# Nanobody designs against a lupin X8 domain

The target, an X8 domain-containing protein from Lupinus angustifolius: MGSCNSSSWCIAKYLANDTELKNNILYVCDFLDDCKLIQPGGSCFIPDTLINHASVVMNEYYAKKGRNTWNCYFSGSGLITQSDPSYGSCKYA

The starting nanobody: DVQLQESGGGSVQAGGSLTLSCTASGLISRVIRMGWYRQAPGKERELIATIWRAGFILYKDSVQGRFIITRDNTGDNTKSTVTLQMNRLKPEDTAVYYCNTRDRNPGVETWGQGTRVTVSS

Modelled complex:
């Protein structure tokens, strides 16, 4: 009973600094033209932290680009995981 | 092409407020975000605030809570105006502030001529 078509996800590394996280959000949201998931009222807004918001949108990018390893590089700040990072209302693509 | 018209700015004492305005016209259907960068003498240009077409906003940490960016899309689909309300200004906010638009096409941006803001102690 599979709930998801993906076998991997991209998240921000625990030690990524705020500058890296902001740059990742800027980059991805420019690409996506829409970061509704991490806006107030979005399904992934809470918790309201840079690392949470960056992880969500980095994975959106990763999934949309085809889940290749280089799509999660983000200047060394991305981590590919085989564990679904979804939580509560926030479903990672 | 996108054309930018900037207004606002000037001199104020510390603790004061100023409002900057920037209106984009022309080929604005491809603009994905508008915002403000600033550059103090001898420093690199830095992002202060930006608002995406869908309403997502990102601020520089040191201005969060003091500066408010808003977007006005009333009535005129040929123009887009953003406003930067700058409150509780500090001398370190002194800089030239540049309006910026980012196009959907990567690497394509338009920059305003710059608006000088001076905050005296």
């Amino acid at each position: 009973m599979g709930s998801c078509n993906s076998s991997s996800w991209c998240i921000a590394k625990y030690l990524a600094n705020d500058t890296e996280l902001k740059n990742n959000i800027l980059y991805v949201c420019d690409f996506l033209d829409d970061c509704k998931l991490i806006q107030p009222g979005g399904s992934c807004f809470i918790p309201d932290t840079l690392i949470n918001h960056a992880s969500v949108v980095m994975n959106e990018y990763y999934a949309k680009k085809g889940r290749n390893t280089w799509n999660c590089y983000f200047s060394g700040s991305g981590l590919i995981t085989q564990s679904d990072p979804s939580y509560g209302s926030c479903k990672y693509a | 092409d996108v054309q930018l018209q900037e207004s606002g700015g000037g001199s104020v004492q510390a603790g004061g407020s100023l409002t900057l305005s920037c209106t984009a016209s022309g080929l604005i259907s491809r603009v994905i975000r508008m915002g403000w960068y600033r550059q103090a003498p001898g420093k690199e240009r830095e992002l202060i605030a930006t608002i995406w077409r869908a309403g997502f906003i990102l601020y520089k940490d040191s201005v969060q809570g003091r500066f408010i960016i808003t977007r006005d899309n009333t009535g005129d689909n040929t123009k887009s105006t953003v406003t930067l309300q700058m409150n509780r200004l500090k001398p370190e906010d002194t800089a030239v502030y540049y309006c910026n638009t980012r196009d959907r096409n990567p690497g394509v941006e338009t920059w305003g001529q710059g608006t000088r803001v001076t905050v005296s102690s």

The site combined helical target residues (including K22, I25, L26, C29, D30, I38 and H53) with loop residues D33, D34 and Q39. The nanobody, numbered sequentially, laid CDR2 across the hydrophobic part and met target D30 and D33 with arginines from CDR1 and CDR3.

All structures and effects were computed from predicted complexes, and none was measured. Each design was built on and compared with the best so far, called the reference, and its changes were kept only if it did better.

## 1. R33H/L58E

In the starting design, CDR1's R33 formed a salt bridge with target D30, and CDR2's L58 rested on target L26. Modelled with the target, the R33H/L58E variant was seemingly a much weaker binder. No reliable pose emerged. Losing a charge pair and placing a carboxylate against leucine were both plausible causes.

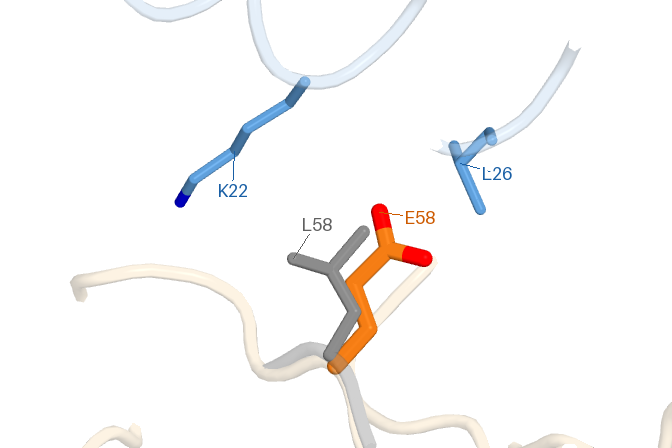
L58E near target K22 and L26, overlaid on the reference pose, with the old side chain gray, the new one orange and target residues blue. Here and below, any dashes link polar atoms that lie close in one sampled model; the text counts only contacts that most of the models share.

## 2. R53S/A54I

In CDR2, R53 had no steady contact, while A54 lay against target D34. Swapped into the reference, R53S/A54I was predicted to impair binding severely. The nanobody's placement became uncertain, perhaps because branched isoleucine crowded the target loop.

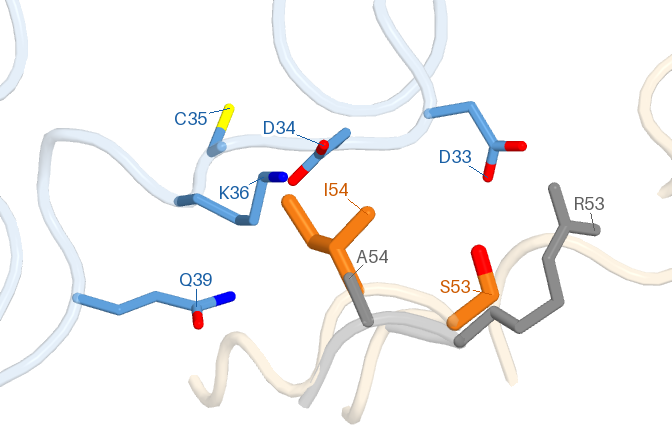
R53S/A54I near target D34 and Q39, overlaid on the reference pose.

## 3. W52I/G55H

CDR2's W52 covered target L26 and C29 and hydrogen-bonded to D30 and the C29 backbone; G55 grazed target Q39. In the model, W52I/G55H seemed to hurt binding. The pose was unresolved. Isoleucine lacks the indole's broad face and donor, and histidine may have strained the turn.

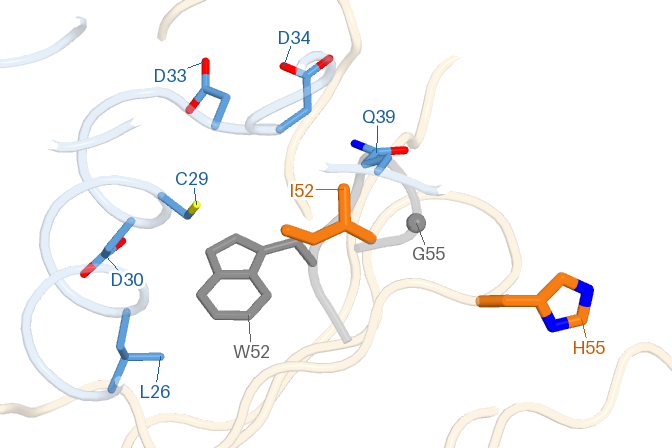
W52I/G55H with target L26, C29, D30 and Q39.

## 4. F56Y/D103L

CDR2's F56 sat among target I25, C29, I38 and Q39, while CDR3's D103 had no lasting contact. What F56Y/D103L produced was much tighter predicted binding, and it became the reference.

Y56 left target C29 but reached H53, adding packing and a hydrogen bond, and framework Q64 gained a hydrogen bond to target K22. L103 stayed off the interface. A hydroxyl finding a partner at the edge of a hydrophobic patch probably helped, although removing an acid near an acidic target could also have contributed.

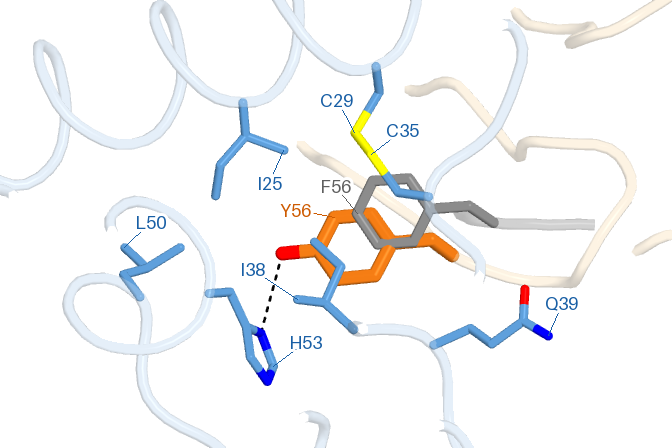
F56Y among target I25, I38, Q39 and H53.

## 5. R33N/W52F/L58F/N105P

R33, W52 and L58 all touched target L26, with R33 also pairing with D30; CDR3's N105 brushed target D33. The modelled variant appeared to be a far weaker binder. It found no dependable pose, possibly because three residues covering the same leucine changed together.

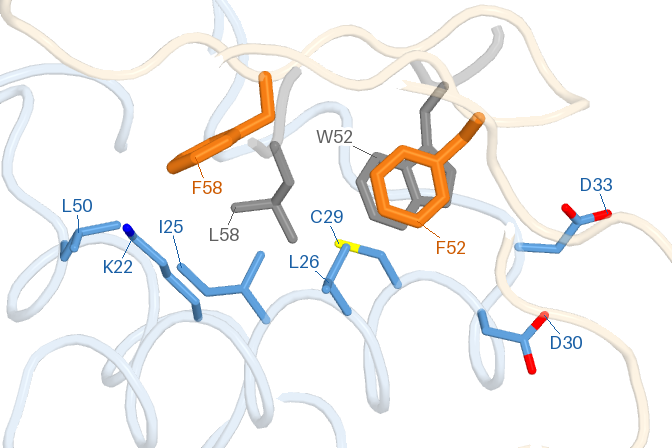
W52F/L58F around target K22, L26 and C29.

## 6. I32T/R33S/A54Y/L58N

CDR1's I32 touched target D33, R33 paired with D30, A54 skimmed Q39, and L58 lay on K22 and L26. Introduced into the reference, these changes sharply impaired predicted binding. The complex was too uncertain to read. Small polar replacements presumably gave up packing, while tyrosine may have been too large at 54.

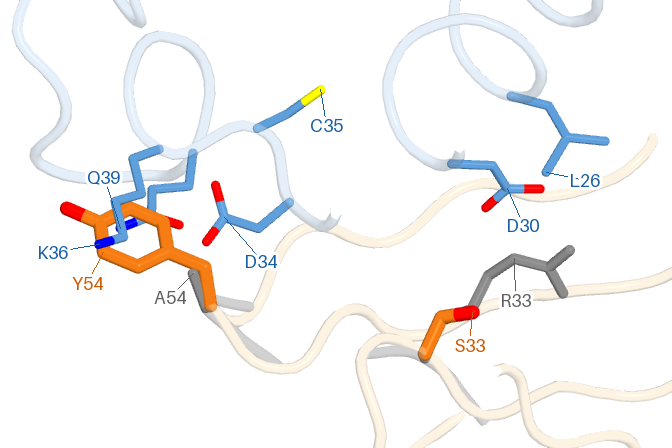
R33S/A54Y near target L26, D30 and D34, overlaid on the reference pose.

## 7. I32L/G55P/L58S/Y59F

I32 touched target D33, G55 lightly met Q39 and P40, L58 covered K22 and L26, and Y59's backbone hydrogen-bonded to K22. This set seemed to hurt computed binding badly. No convincing pose remained. Proline's rigid backbone and serine's small size were both suspects, but neither was isolated.

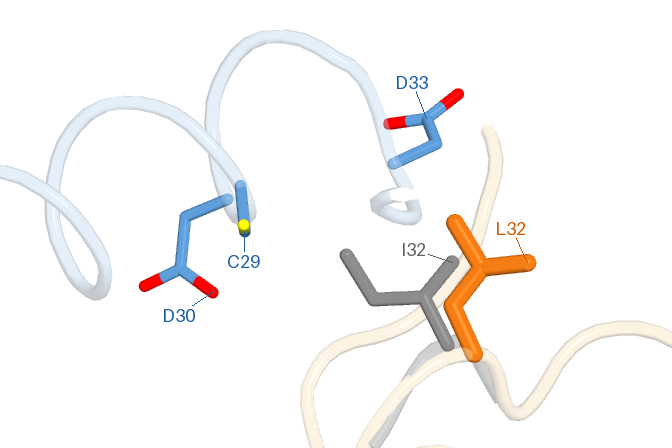
I32L near target C29, D30 and D33, overlaid on the reference pose.

## 8. W52S/R104L

W52 lay on target L26 and C29, and CDR3's R104 formed a salt bridge with target D33. The result of W52S/R104L was much weaker predicted binding. The model could not place the nanobody reliably. As in the earlier W52 replacements, losing the large ring may have hollowed out the interface.

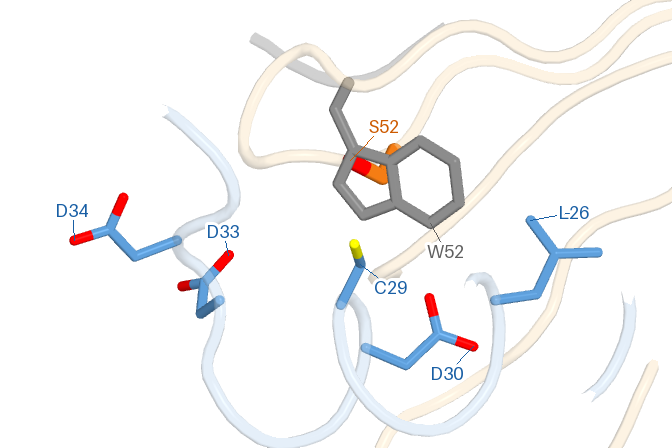
W52S facing target L26, C29 and D30.

## 9. T50V/L58F

CDR2's T50 made no steady contact, and L58 touched target K22 and L26. In the modelled complex, T50V/L58F was seemingly a much weaker binder.

V50 stayed clear of the target, and F58 kept only K22. Y56 lost target H53, and Y59 lost its backbone bond to K22. The rigid ring probably fitted the helix less well than leucine and unsettled CDR2, though an internal effect of V50 remained possible.

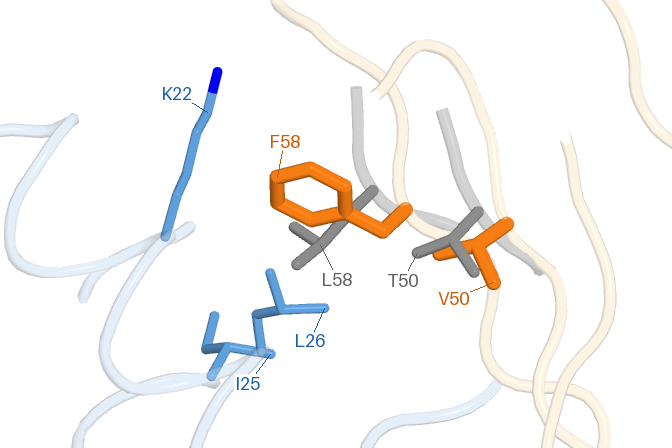
T50V/L58F beside target K22, I25 and L26.

## 10. I32V/Y56F

I32 rested on target D33, and Y56 hydrogen-bonded to target H53. Placed in the reference, I32V/Y56F was predicted to impair binding.

V32 only brushed target D30 and D33. F56 kept I25, I38 and Q39 but lost H53, and the bond from Q64 to target K22 disappeared. This partial reversal of design 4 supported a role for the hydroxyl, with the shorter valine as a complication.

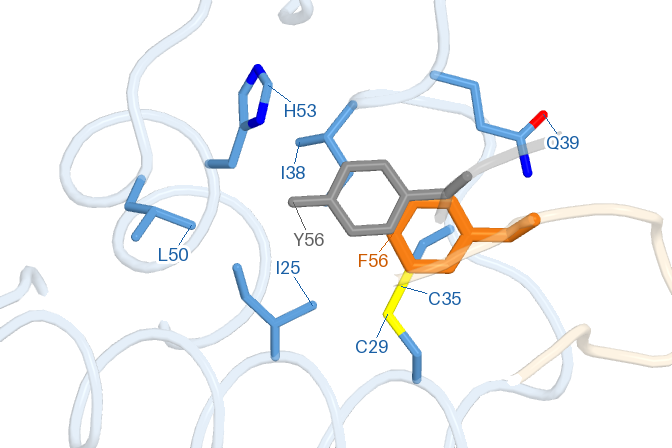
Y56F among target I25, I38, Q39 and H53.

## 11. I32L/N105D

I32 lay against target D33, which N105 only grazed. I32L/N105D seemed to help modelled binding, and both changes were carried forward.

L32 moved onto target D34, while D105 had no steady contact. The backbones of G55 and Y56 gained hydrogen bonds to target Q39, and CDR3's E109 drew away from the like-charged target D30. Better seating of CDR2 may have outweighed the loss of R104's salt bridge to target D33.

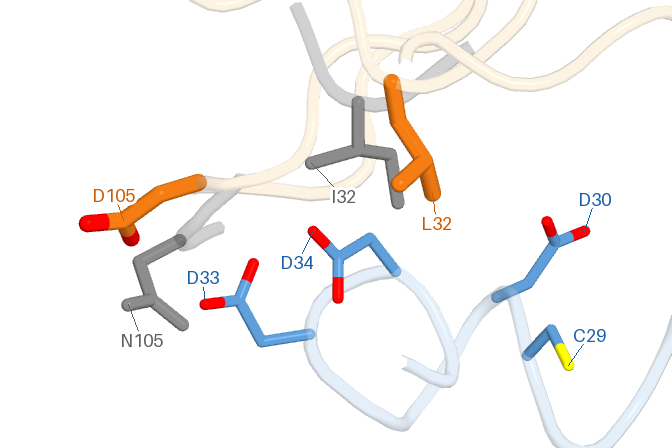
I32L/N105D near target D30, D33 and D34.

## 12. R33N/A54S/Y56H/L58I

R33 paired with target D30, A54 touched Q39, Y56 spanned I25, I38 and H53, and L58 now rested on I25. What these changes produced was far weaker predicted binding. Without a trustworthy pose, the cause was unclear. Like each earlier design altering both R33 and L58, it disturbed charge pairing and hydrophobic fit at once.

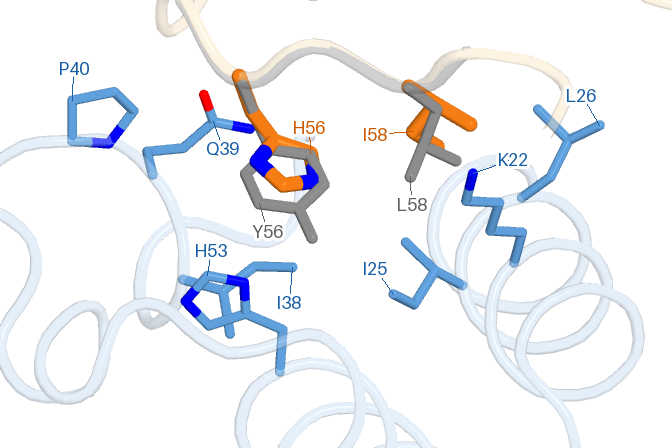
Y56H/L58I near target I25, I38 and H53, overlaid on the reference pose.

## 13. V31I/A54G/I57K/D105Y

A54 packed against target Q39; V31 in CDR1, I57 in CDR2 and D105 had no steady contacts. Modelled with the target, this variant was seemingly a stronger binder, and it became the reference.

G54 hydrogen-bonded through its backbone to target Q39, while Y105 lay on target D33 and made a backbone bond to it. I31 and K57 stayed off the interface. Dropping the methyl at 54 perhaps let the turn approach more closely, and the added positive charge may have suited the acidic site, but no change was tested alone.

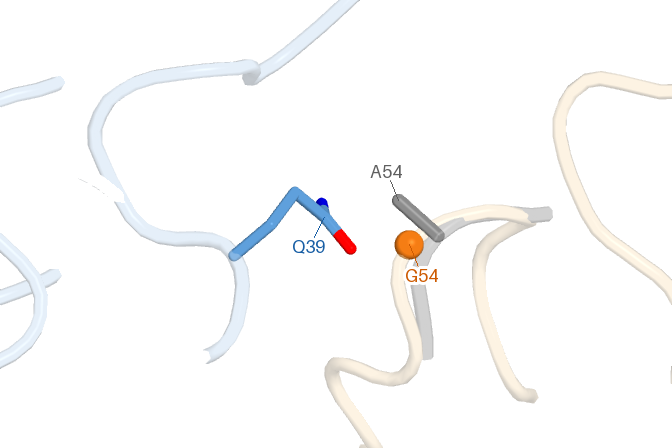
A54G beside target Q39.

## 14. Y56L/R102L

Y56 contacted target I25, I38, Q39, F45 and H53, and CDR3's R102 formed a salt bridge with target D30. Swapped into the reference, Y56L/R102L greatly impaired predicted binding.

L56 kept only target I38 and the backbone bond to Q39, and L102 touched D30 without pairing with its charge. R104 regained its salt bridge to target D33, apparently too little to offset an underfilled pocket and the lost charge.

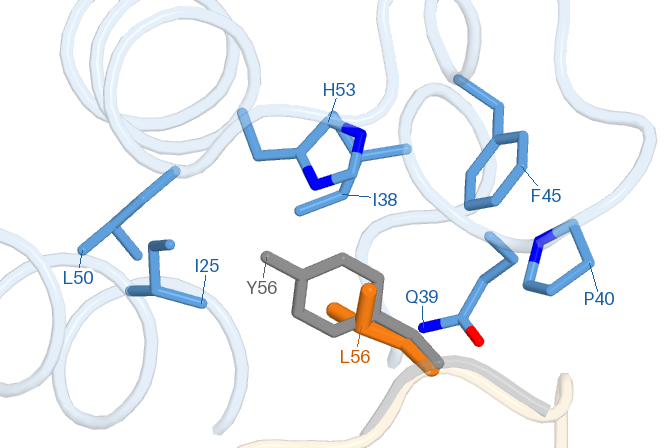
Y56L among target I25, I38, F45 and H53.

## 15. Y56W/L58V

Y56 filled the pocket beside target H53, and L58 touched target K22 and I25. In the model, Y56W/L58V seemed to hurt binding greatly.

The pose shifted: W56 lay on target D33, D34 and Q39, V58 scarcely reached I25, and G54, G55 and Y59 lost their backbone bonds. Tryptophan was probably too large for the pocket, and valine too short for the helix.

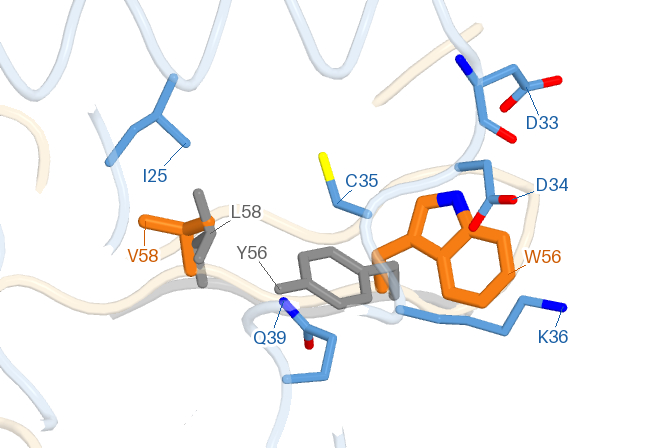
Y56W/L58V near target I25, D33, D34 and Q39, with the old binder overlaid on the new pose.

## 16. G55R/R102Y

G55's backbone hydrogen-bonded to target Q39, and R102 paired with target D30. What G55R/R102Y produced was much weaker predicted binding.

R55 only skimmed target P40, and both it and G54 lacked bonds to Q39. Y102 touched target D30 but could not replace the salt bridge. The turn likely needed glycine's flexibility, though the lost charge could also have explained the drop.

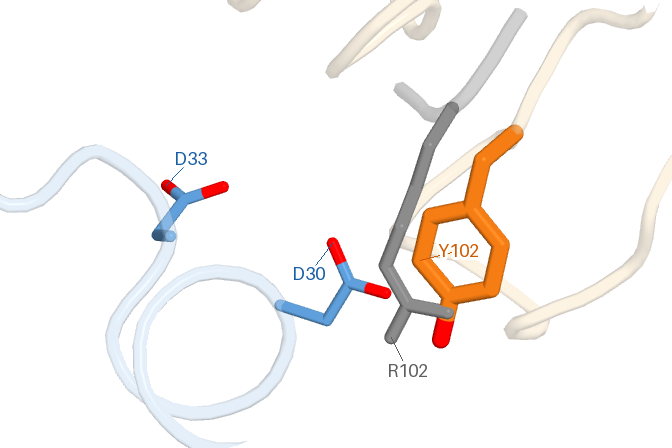
R102Y beside target D30 and D33.

## The final design

Design 13 was the best overall, with a confidently modelled interface and far stronger predicted binding than the start. Its net changes were V31I/I32L/A54G/F56Y/I57K/D103L/N105Y.

Final sequence: DVQLQESGGGSVQAGGSLTLSCTASGLISRILRMGWYRQAPGKERELIATIWRGGYKLYKDSVQGRFIITRDNTGDNTKSTVTLQMNRLKPEDTAVYYCNTRLRYPGVETWGQGTRVTVSS

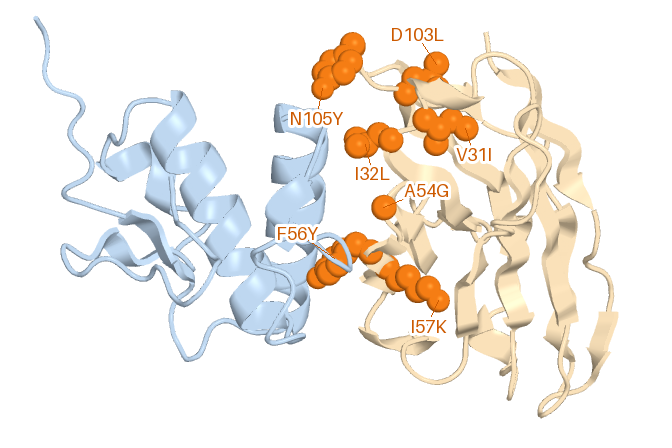
The final complex, with the target pale blue, the nanobody pale orange and side chains differing from the start as orange spheres.

## What the predictions favored

The predictions favored an interface carried by CDR2. Tyrosine at 56 fitted among target I25, I38 and F45 and hydrogen-bonded to H53. W52 covered target L26 and C29, leucine at 58 fitted against K22 and I25, and glycines at 54 and 55 brought the backbone to Q39.

Around this core, R33 and R102 paired with target D30, while L32, R104 and Y105 packed on target D33. Target K22 was held by the Y59 backbone, Q64 and a salt bridge from framework D61.

The models argued against replacing W52, Y56 or L58, adding bulk at 54 or 55, or removing either arginine facing target D30. Because changes always came in groups, these preferences remained inferences. Positions 32 and 105, at the rim, appeared to offer more room for variation.